Editing an antibody Fv against an XRE family transcriptional regulator

Target sequence: MPVKEPSPHHIGRQLAAYRRARGLTQAKVGEYLNISGEAVSRLERGQVELSVSKLLQLADLYGCPADELLLAISPRPQDQDVQITSIIKALGEADKQFALEFLQTLATHLAQRK

Starting design: VH: EVQLVESGGGLVKPGGSLKLSCTASGFNFDFKQMSWVRQTPEKRLEWVAFINLVGNQKYYPDTVKGRFTISRDNAENTLYLQMSSLKSEDTAIYYCARLKYMVFDYWGLGTTLTVSS VL: DIQMTQSPSSLSASLGGRVTITCKASQDVSIYLAWYQHKPGKGPRLLIHYVSIRMPGIPSRFSGSGSGRDYSFSISNLEPEDVATYYCLQFRRGYSFGAGTKLELK

Structure prediction before any mutation:
Amino acid sequence: MPVKEPSPHHIGRQLAAYRRARGLTQAKVGEYLNISGEAVSRLERGQVELSVSKLLQLADLYGCPADELLLAISPRPQDQDVQITSIIKALGEADKQFALEFLQTLATHLAQRK
Amino acid sequence: EVQLVESGGGLVKPGGSLKLSCTASGFNFDFKQMSWVRQTPEKRLEWVAFINLVGNQKYYPDTVKGRFTISRDNAENTLYLQMSSLKSEDTAIYYCARLKYMVFDYWGLGTTLTVSS
Amino acid sequence: DIQMTQSPSSLSASLGGRVTITCKASQDVSIYLAWYQHKPGKGPRLLIHYVSIRMPGIPSRFSGSGSGRDYSFSISNLEPEDVATYYCLQFRRGYSFGAGTKLELK
Repeated sequence: MPVKEPSPHHIGRQLAAYRRARGLTQAKVGEYLNISGEAVSRLERGQVELSVSKLLQLADLYGCPADELLLAISPRPQDQDVQITSIIKALGEADKQFALEFLQTLATHLAQRK
Repeated sequence: EVQLVESGGGLVKPGGSLKLSCTASGFNFDFKQMSWVRQTPEKRLEWVAFINLVGNQKYYPDTVKGRFTISRDNAENTLYLQMSSLKSEDTAIYYCARLKYMVFDYWGLGTTLTVSS
Repeated sequence: DIQMTQSPSSLSASLGGRVTITCKASQDVSIYLAWYQHKPGKGPRLLIHYVSIRMPGIPSRFSGSGSGRDYSFSISNLEPEDVATYYCLQFRRGYSFGAGTKLELK
């Protein structure tokens, strides 16, 4: 099965669908993420890249499995040098530890799925 | 300090109704999905209800669907479980549970429902 | 519905020892597996979620592993406060708990 090639617009459309299904406004999501509602709008229109940190926050906020959201994201080649610490800077200390261990657990799981 | 305090349990006859409450403090209740989970007399744990942040998504297992209704009042930091058409197999300790990353990360002490003739 | 078969139903072990509890799922639950500790008169306590990730404040002597349908939970260097009943939980499709394992010290 070929992997879907997610575009920023496809990812954004999926995020908007999740938000609307949960009855949340862009302003309310911005409040949870500590960004503006306009920044949420840009994420949903595919005008801003979604970090792993924001993905995990959205998975928690929307109450959905993080791997379902990750299936809508592909790593960009030029972003492969992104440091783990820069990904998690906006998180609290417990969430930083969770994010690091979650990525390791997911990578191990994906390596075993052959 | 996170606290979840359940109340409203008691003794009810089969076919009866009862409403449980859970008061939350020490965290932003508005930002957390919530659930009810029960422990049967046989010490089994069973999930019984889920509600999202605004209350427009509610889910139940088939064993209670149509008889139980979860609801929340975000202004009062309170979660509810309305139970009707109660059966003896509904006898349990009912826990209020907070979700984080899709799992129950904090639970109250529970309130006991006994359904008996 | 995903059924969780937890083994053993009870354990007896010595202080400082090691125990292992297993859960087998009726279908693949991926990374969506958690472990709980439950003591009488208290609510269950989340120890480990996403197979192997300990909650903050949980000592490293608690560990979890597994994939697919087969998952394990271990406690090393057993202490008196570890006397409890332990449950696995799958959260891939709805929520299903194992039947529990009662741990006692000799």

The site was mostly helical. VH lay against the target's A21 to Y32 and D60 to P65, while VL covered P65, D67 and a helical stretch including F98, F102, T105 and H109. Numbering runs sequentially along each chain, and binder residues are marked VH or VL. All structures and outcomes here were computed by prediction, and none was measured in an assay.

1. The edits were F to H at position 31 and K to I at position 32 of VH, and I to V at position 53 of VL. VH F31 had packed on target K28, E31 and Y32, VH K32 had grazed target D60, and VL I53 had rested on target F98, E101 and F102. Carrying these edits, the binder was predicted to attach far less firmly than the starting design. No reliable pose emerged. Weakening hydrophobic packing on both chains may have been too costly.

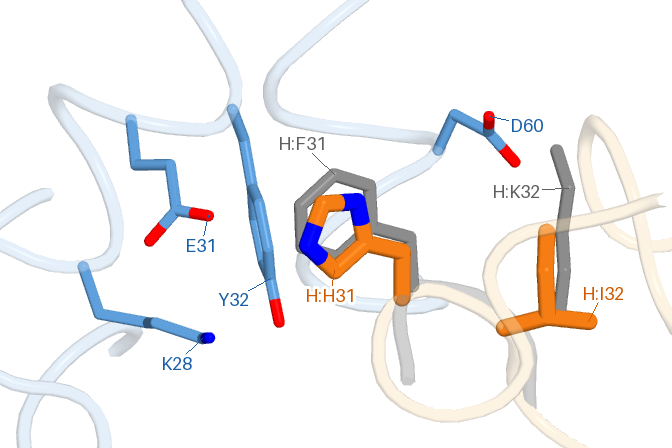
VH F to H at 31 and K to I at 32, overlaid on the earlier pose near target K28, E31, Y32 and D60, with old side chains gray, new ones orange and target residues blue. In every panel, a dashed line is a polar contact in that particular model; the text goes by what most predictions agree on, which may be fewer bonds.

2. The sole edit was Y to R at position 32 of VL, where the tyrosine had packed on target P65 and D67 and hydrogen-bonded to D67. Predicted binding far surpassed that of the starting design, and this became the best design so far. The arginine stayed against P65 and formed a salt bridge with D67, so a positive partner for that carboxylate probably explained the gain. VL Y50 also gained hydrogen bonds to target A66 and D67, and VH K32 paired with target D60.

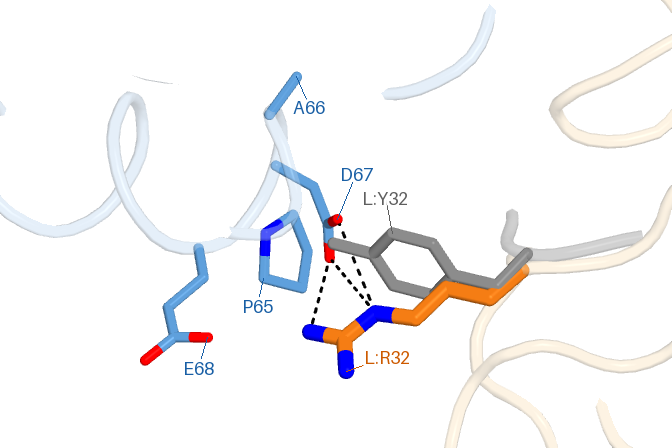
VL Y to R at 32, beside target P65 to E68.

3. This variant changed K to H at position 32, V to M at position 54 and M to L at position 102, all in VH. The old residues had, respectively, paired with target D60, touched G23, and covered G63 to P65. It was modelled as a weaker binder than the best design so far. VH L102 preserved the packing and VH M54 added target L24, but VH H32 made no steady contact. The lost salt bridge was a plausible cause, although VH K100 picked up D60.

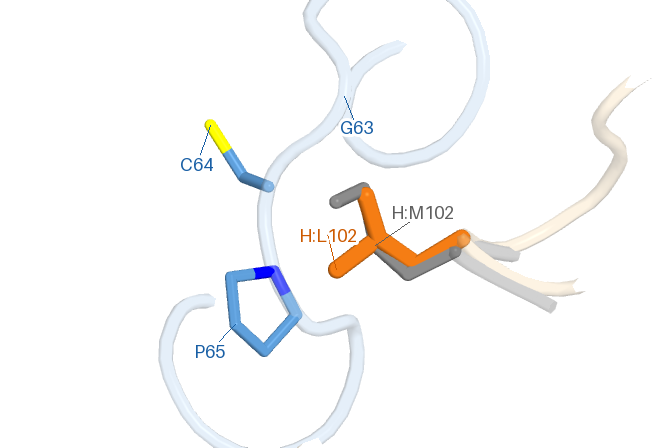
VH M to L at 102, against target G63, C64 and P65.

4. VH received N to T at position 56, Q to I at position 57 and Y to F at position 101. VH N56 had hydrogen-bonded to the target's A21 backbone and packed on R22, and VH Q57 had skimmed both. VH Y101 had contacted target D60 and F98. With these edits, the binder was expected to hold less firmly than the best design so far. VH T56 bonded to the target's R22 backbone instead, VH I57 packed on R22, and VH F101 added target L56 and A66. VL Y50 lost its bond to target D67, but no single cause stood out.

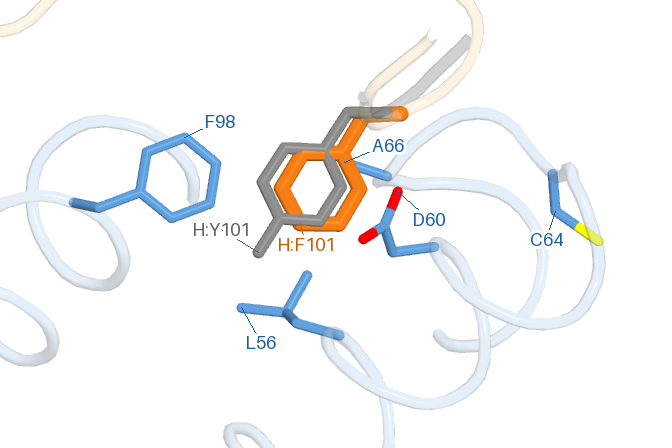
VH Y to F at 101, among target L56, D60, A66 and F98.

5. The edits were Q to Y at position 33 of VH, with R to L at position 32 and Y to F at position 50 of VL. VH Q33 had hydrogen-bonded to the target's L61 backbone, VL R32 had paired with target D67, and VL Y50 had bonded to target A66 and D67. Computed binding trailed far behind the best design so far, with no dependable pose. Stripping D67 of its polar partners may have contributed.

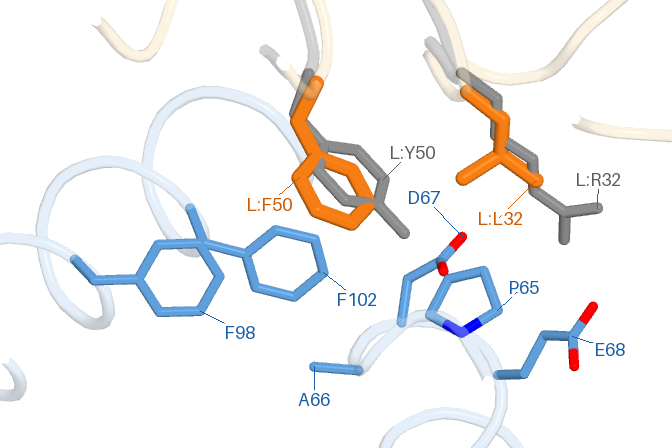
VL Y to F at 50 and R to L at 32, near target P65 to E68, F98 and F102.

6. This variant combined L to W at position 53 and Q to F at position 57 of VH with R to Y at position 54 of VL. VH L53 had packed on target L24 and L61, while the other two lay at the fringe. It was predicted to be much weaker than the best design so far, and its placement was uncertain. Tryptophan may have been too bulky for the leucine's space.

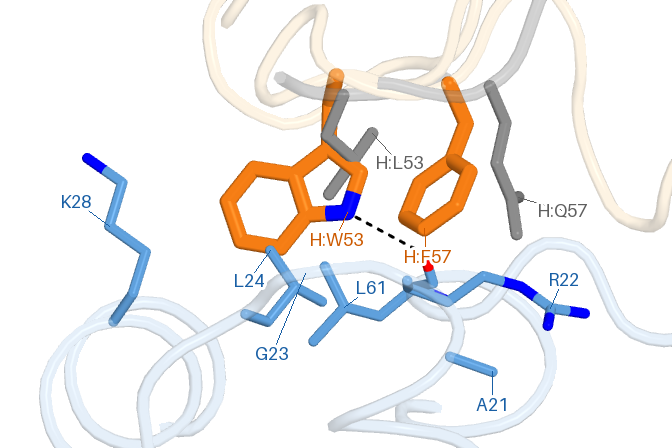
VH L to W at 53 and Q to F at 57, near target A21 to L24 and L61.

7. The edits were K to Y at position 100 and Y to L at position 101 of VH, and M to R at position 55 of VL. VH K100 had brushed target D60, VH Y101 had packed on target D60 and F98, and VL M55 had made no steady contact. Carrying them, the binder was predicted to attach more firmly, and it became the best design so far. VH Y100 packed on D60. VH L101 kept the backbone hydrogen bond to D60 and nestled against target A59 and A66. Since VL R55 stayed clear of the target, a closer fit of the VH loop seemed the likelier explanation.

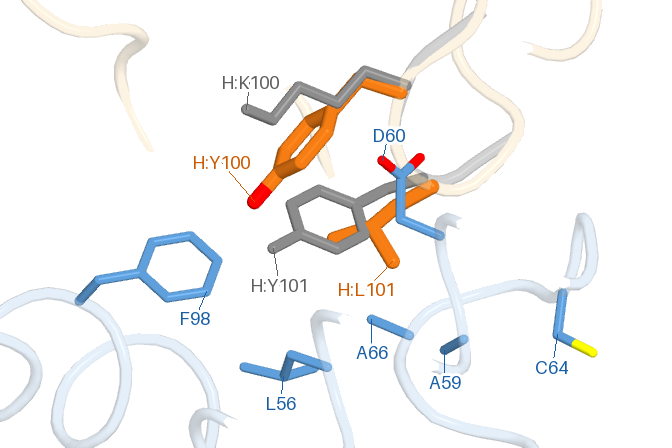
VH Y to L at 101 and K to Y at 100, around target A59, D60, A66 and F98.

8. VH received D to E at position 30, L to V at position 53 and Q to L at position 57. The old residues had, respectively, paired with target K28, packed on L24 and L61, and skimmed A21 and R22. Modelled binding resembled that of the best design so far, which was retained. VH E30 kept the salt bridge but approached the like-charged target E31, VH V53 kept the packing, and VH L57 leaned on target R22. The edits were apparently tolerated, or their effects cancelled.

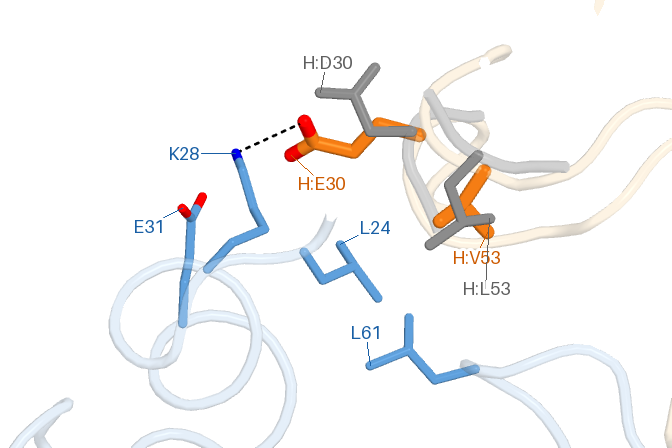
VH L to V at 53 and D to E at 30, near target L24, K28, E31 and L61.

9. The sole edit was L to I at position 101 of VH, where the leucine had fitted against target A59, D60 and A66. This variant was computed to be far weaker than the best design so far. Isoleucine kept its backbone bond to D60 and touched target F98, but lost A59 and A66. It branches closer to the backbone than leucine does, so shape probably mattered here beyond hydrophobicity.

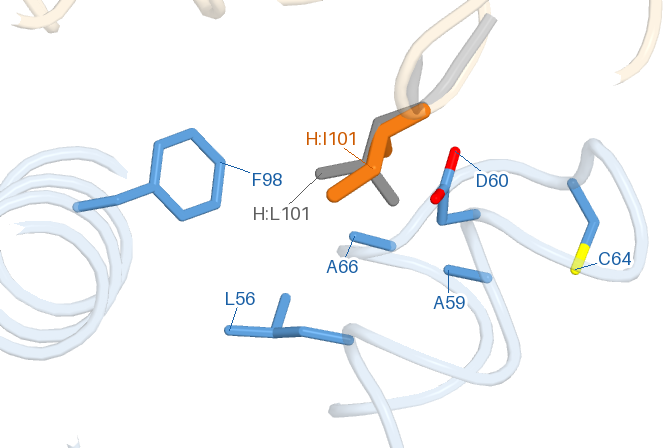
VH L to I at 101, among target A59, D60, A66 and F98.

10. The edits were K to R at position 32, N to S at position 52 and V to I at position 54, all in VH. VH K32 had paired with target D60, and the others had lightly touched the region around target R22. So edited, the binder was expected to attach less firmly than the best design so far. VH R32 kept the salt bridge and VH I54 packed on target G23, but VH S52 made no steady contact. VH N56 lost its hold on target A21 and R22, suggesting that its loop had been disturbed.

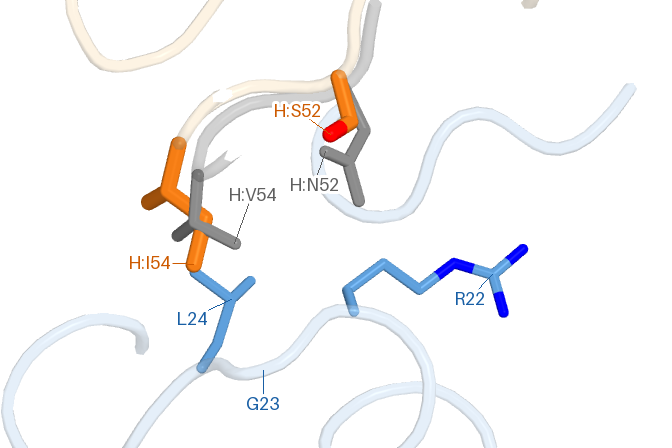
VH V to I at 54 and N to S at 52, beside target R22, G23 and L24.

11. This variant joined N to A at position 56 of VH with Y to F at position 50 and S to N at position 52 of VL. VH N56 and VL Y50 had hydrogen-bonded to the target backbone at A21 and A66, respectively, and VL S52 to target T105. Predicted binding fell far short of the best design so far. VL N52 still bonded to T105, but alanine and phenylalanine lacked the polar groups for the backbone bonds, which probably accounted for much of the loss.

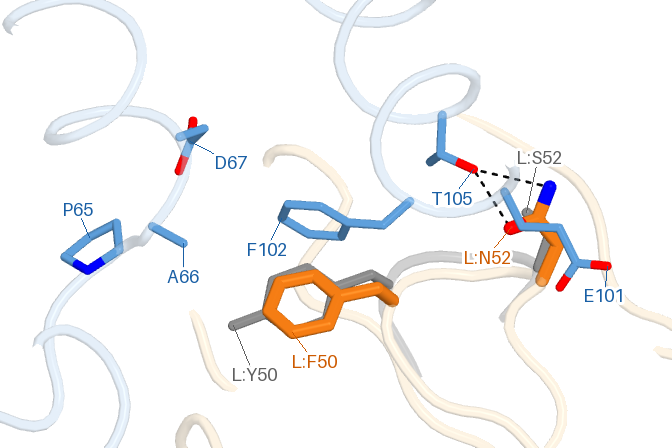
VL Y to F at 50 and S to N at 52, near target A66, F102 and T105.

12. The edits were Y to W at position 100 and L to P at position 101 of VH, and I to T at position 53 of VL. Both VH residues had packed on target D60, and VL I53 on target F98, E101 and F102. The variant was modelled as much weaker than the best design so far, with no trustworthy pose. Proline has no backbone NH to donate and may have distorted the loop, though the other edits could also have hurt.

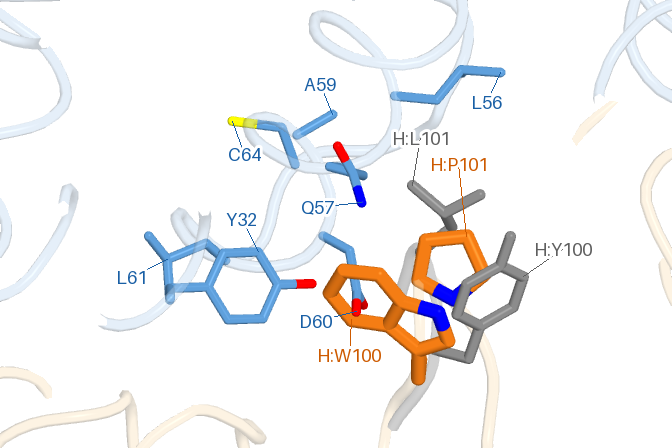
VH L to P at 101 and Y to W at 100, overlaid on the earlier pose near target A59, D60 and L61.

13. VL received S to T at position 30, I to F at position 31 and Y to G at position 50. VL S30 had lain at the edge, VL I31 had packed on target D67, F102, L106 and H109, and VL Y50 had contacted target A66 and F102. With these edits, the binder was predicted to hold far less firmly than the best design so far. The pose shifted, leaving VL F31 on target T105, VL G50 just reaching target E101 and VL T30 without steady contact. Lost packing around F102 was a likely cause.

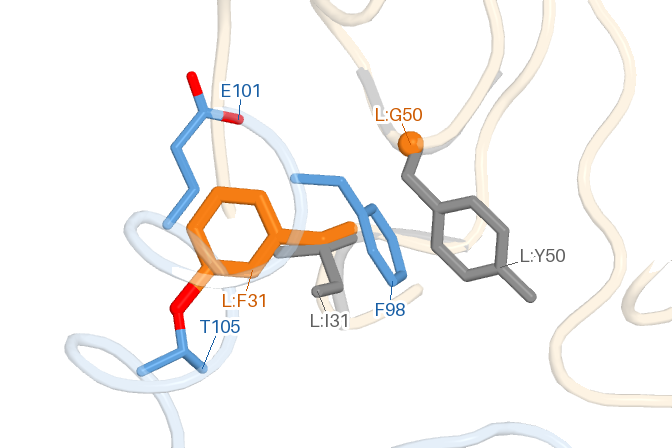
VL I to F at 31 and Y to G at 50, with the old binder overlaid on the new pose near target F98, E101 and T105.

14. The sole edit was F to S at position 31 of VH, whose ring had packed on target K28, E31, Y32 and L61. Computed binding trailed that of the best design so far. Serine reached only Y32, and VH D30 traded its salt bridge with K28 for contacts with Y32. A small polar side chain apparently could not replace the ring's broad coverage.

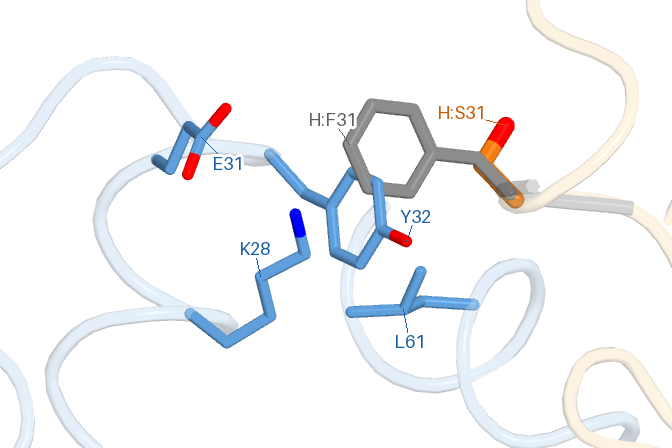
VH F to S at 31, against target K28, E31, Y32 and L61.

15. The edits were L to Y at position 53 and Y to W at position 100 of VH, and R to H at position 32 of VL. The old residues had, respectively, packed on target L24 and L61, packed on D60, and paired with D67. This variant was predicted to be far weaker than the best design so far and gave no reliable pose. Crowding by larger rings, or replacing arginine with the shorter, mostly neutral histidine, could have been responsible.

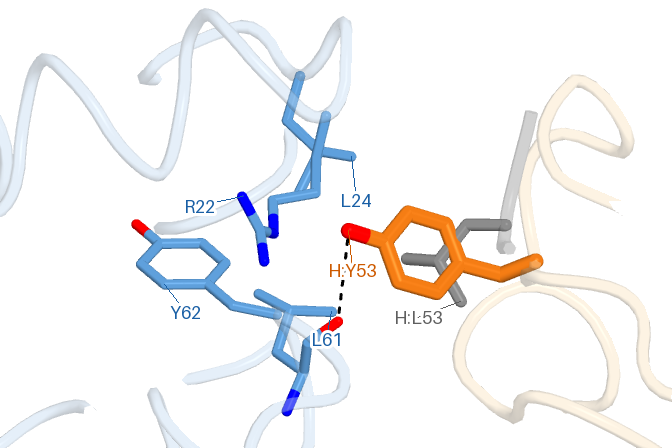
VH L to Y at 53, near target R22, L24, L61 and Y62.

16. This variant combined Q to L at position 57 of VH with S to G at position 30 and L to F at position 33 of VL. VH Q57 had skimmed target A21 and R22, VL S30 had grazed target D67 and H109, and VL L33 had made no steady contact. Carrying these edits, the binder was expected to attach more firmly than the best design so far, which it replaced. The new residues touched the target lightly or not at all, so their contacts did not explain the gain. VH V54 gained packing on target G23 and VL I31 on target T105, perhaps through small loop adjustments.

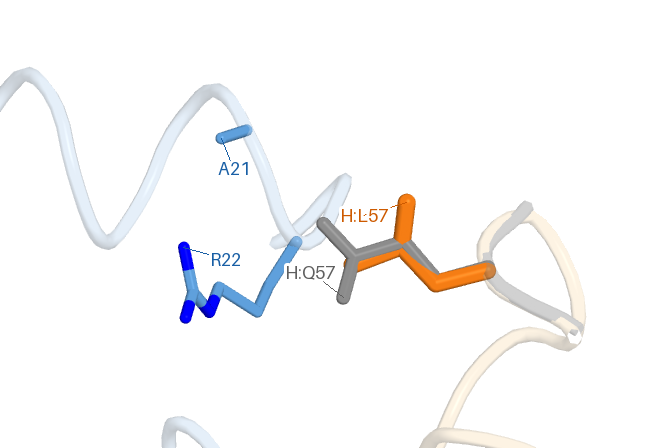
VH Q to L at 57, beside target A21 and R22.

Variant 16 was the best overall, predicted to bind far more strongly than the starting design, with a confidently modelled interface. It carried the edits of variants 2, 7 and 16.

Final design: VH: EVQLVESGGGLVKPGGSLKLSCTASGFNFDFKQMSWVRQTPEKRLEWVAFINLVGNLKYYPDTVKGRFTISRDNAENTLYLQMSSLKSEDTAIYYCARLYLMVFDYWGLGTTLTVSS VL: DIQMTQSPSSLSASLGGRVTITCKASQDVGIRFAWYQHKPGKGPRLLIHYVSIRRPGIPSRFSGSGSGRDYSFSISNLEPEDVATYYCLQFRRGYSFGAGTKLELK

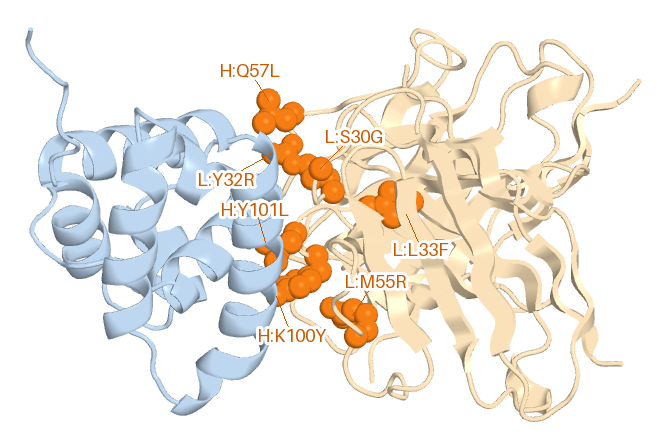
The final complex, with the target pale blue, the binder pale orange and side chains that differ from the start as orange spheres.

The predictions favored a binder that answered the target's acidic residues and fitted closely around them. The clearest preferences, each isolated by a single edit, were arginine at VL 32 for target D67, leucine over isoleucine at VH 101 against target A59, D60 and A66, and phenylalanine over serine at VH 31 across target K28, E31, Y32 and L61.

Combined edits gave less certain support to VH K32 and Y100 at target D60, and to VH Q33, VH N56 and VL Y50 as hydrogen-bond partners for the target backbone. They also favored aliphatic side chains at VH 53 for target L24 and L61, and isoleucines at VL 31 and 53 around target F102. The modelled results argued against aromatic bulk at VH 53, tryptophan at VH 100, proline at VH 101, and edits that removed the charge at VL 32 or the hydroxyl at VL 50.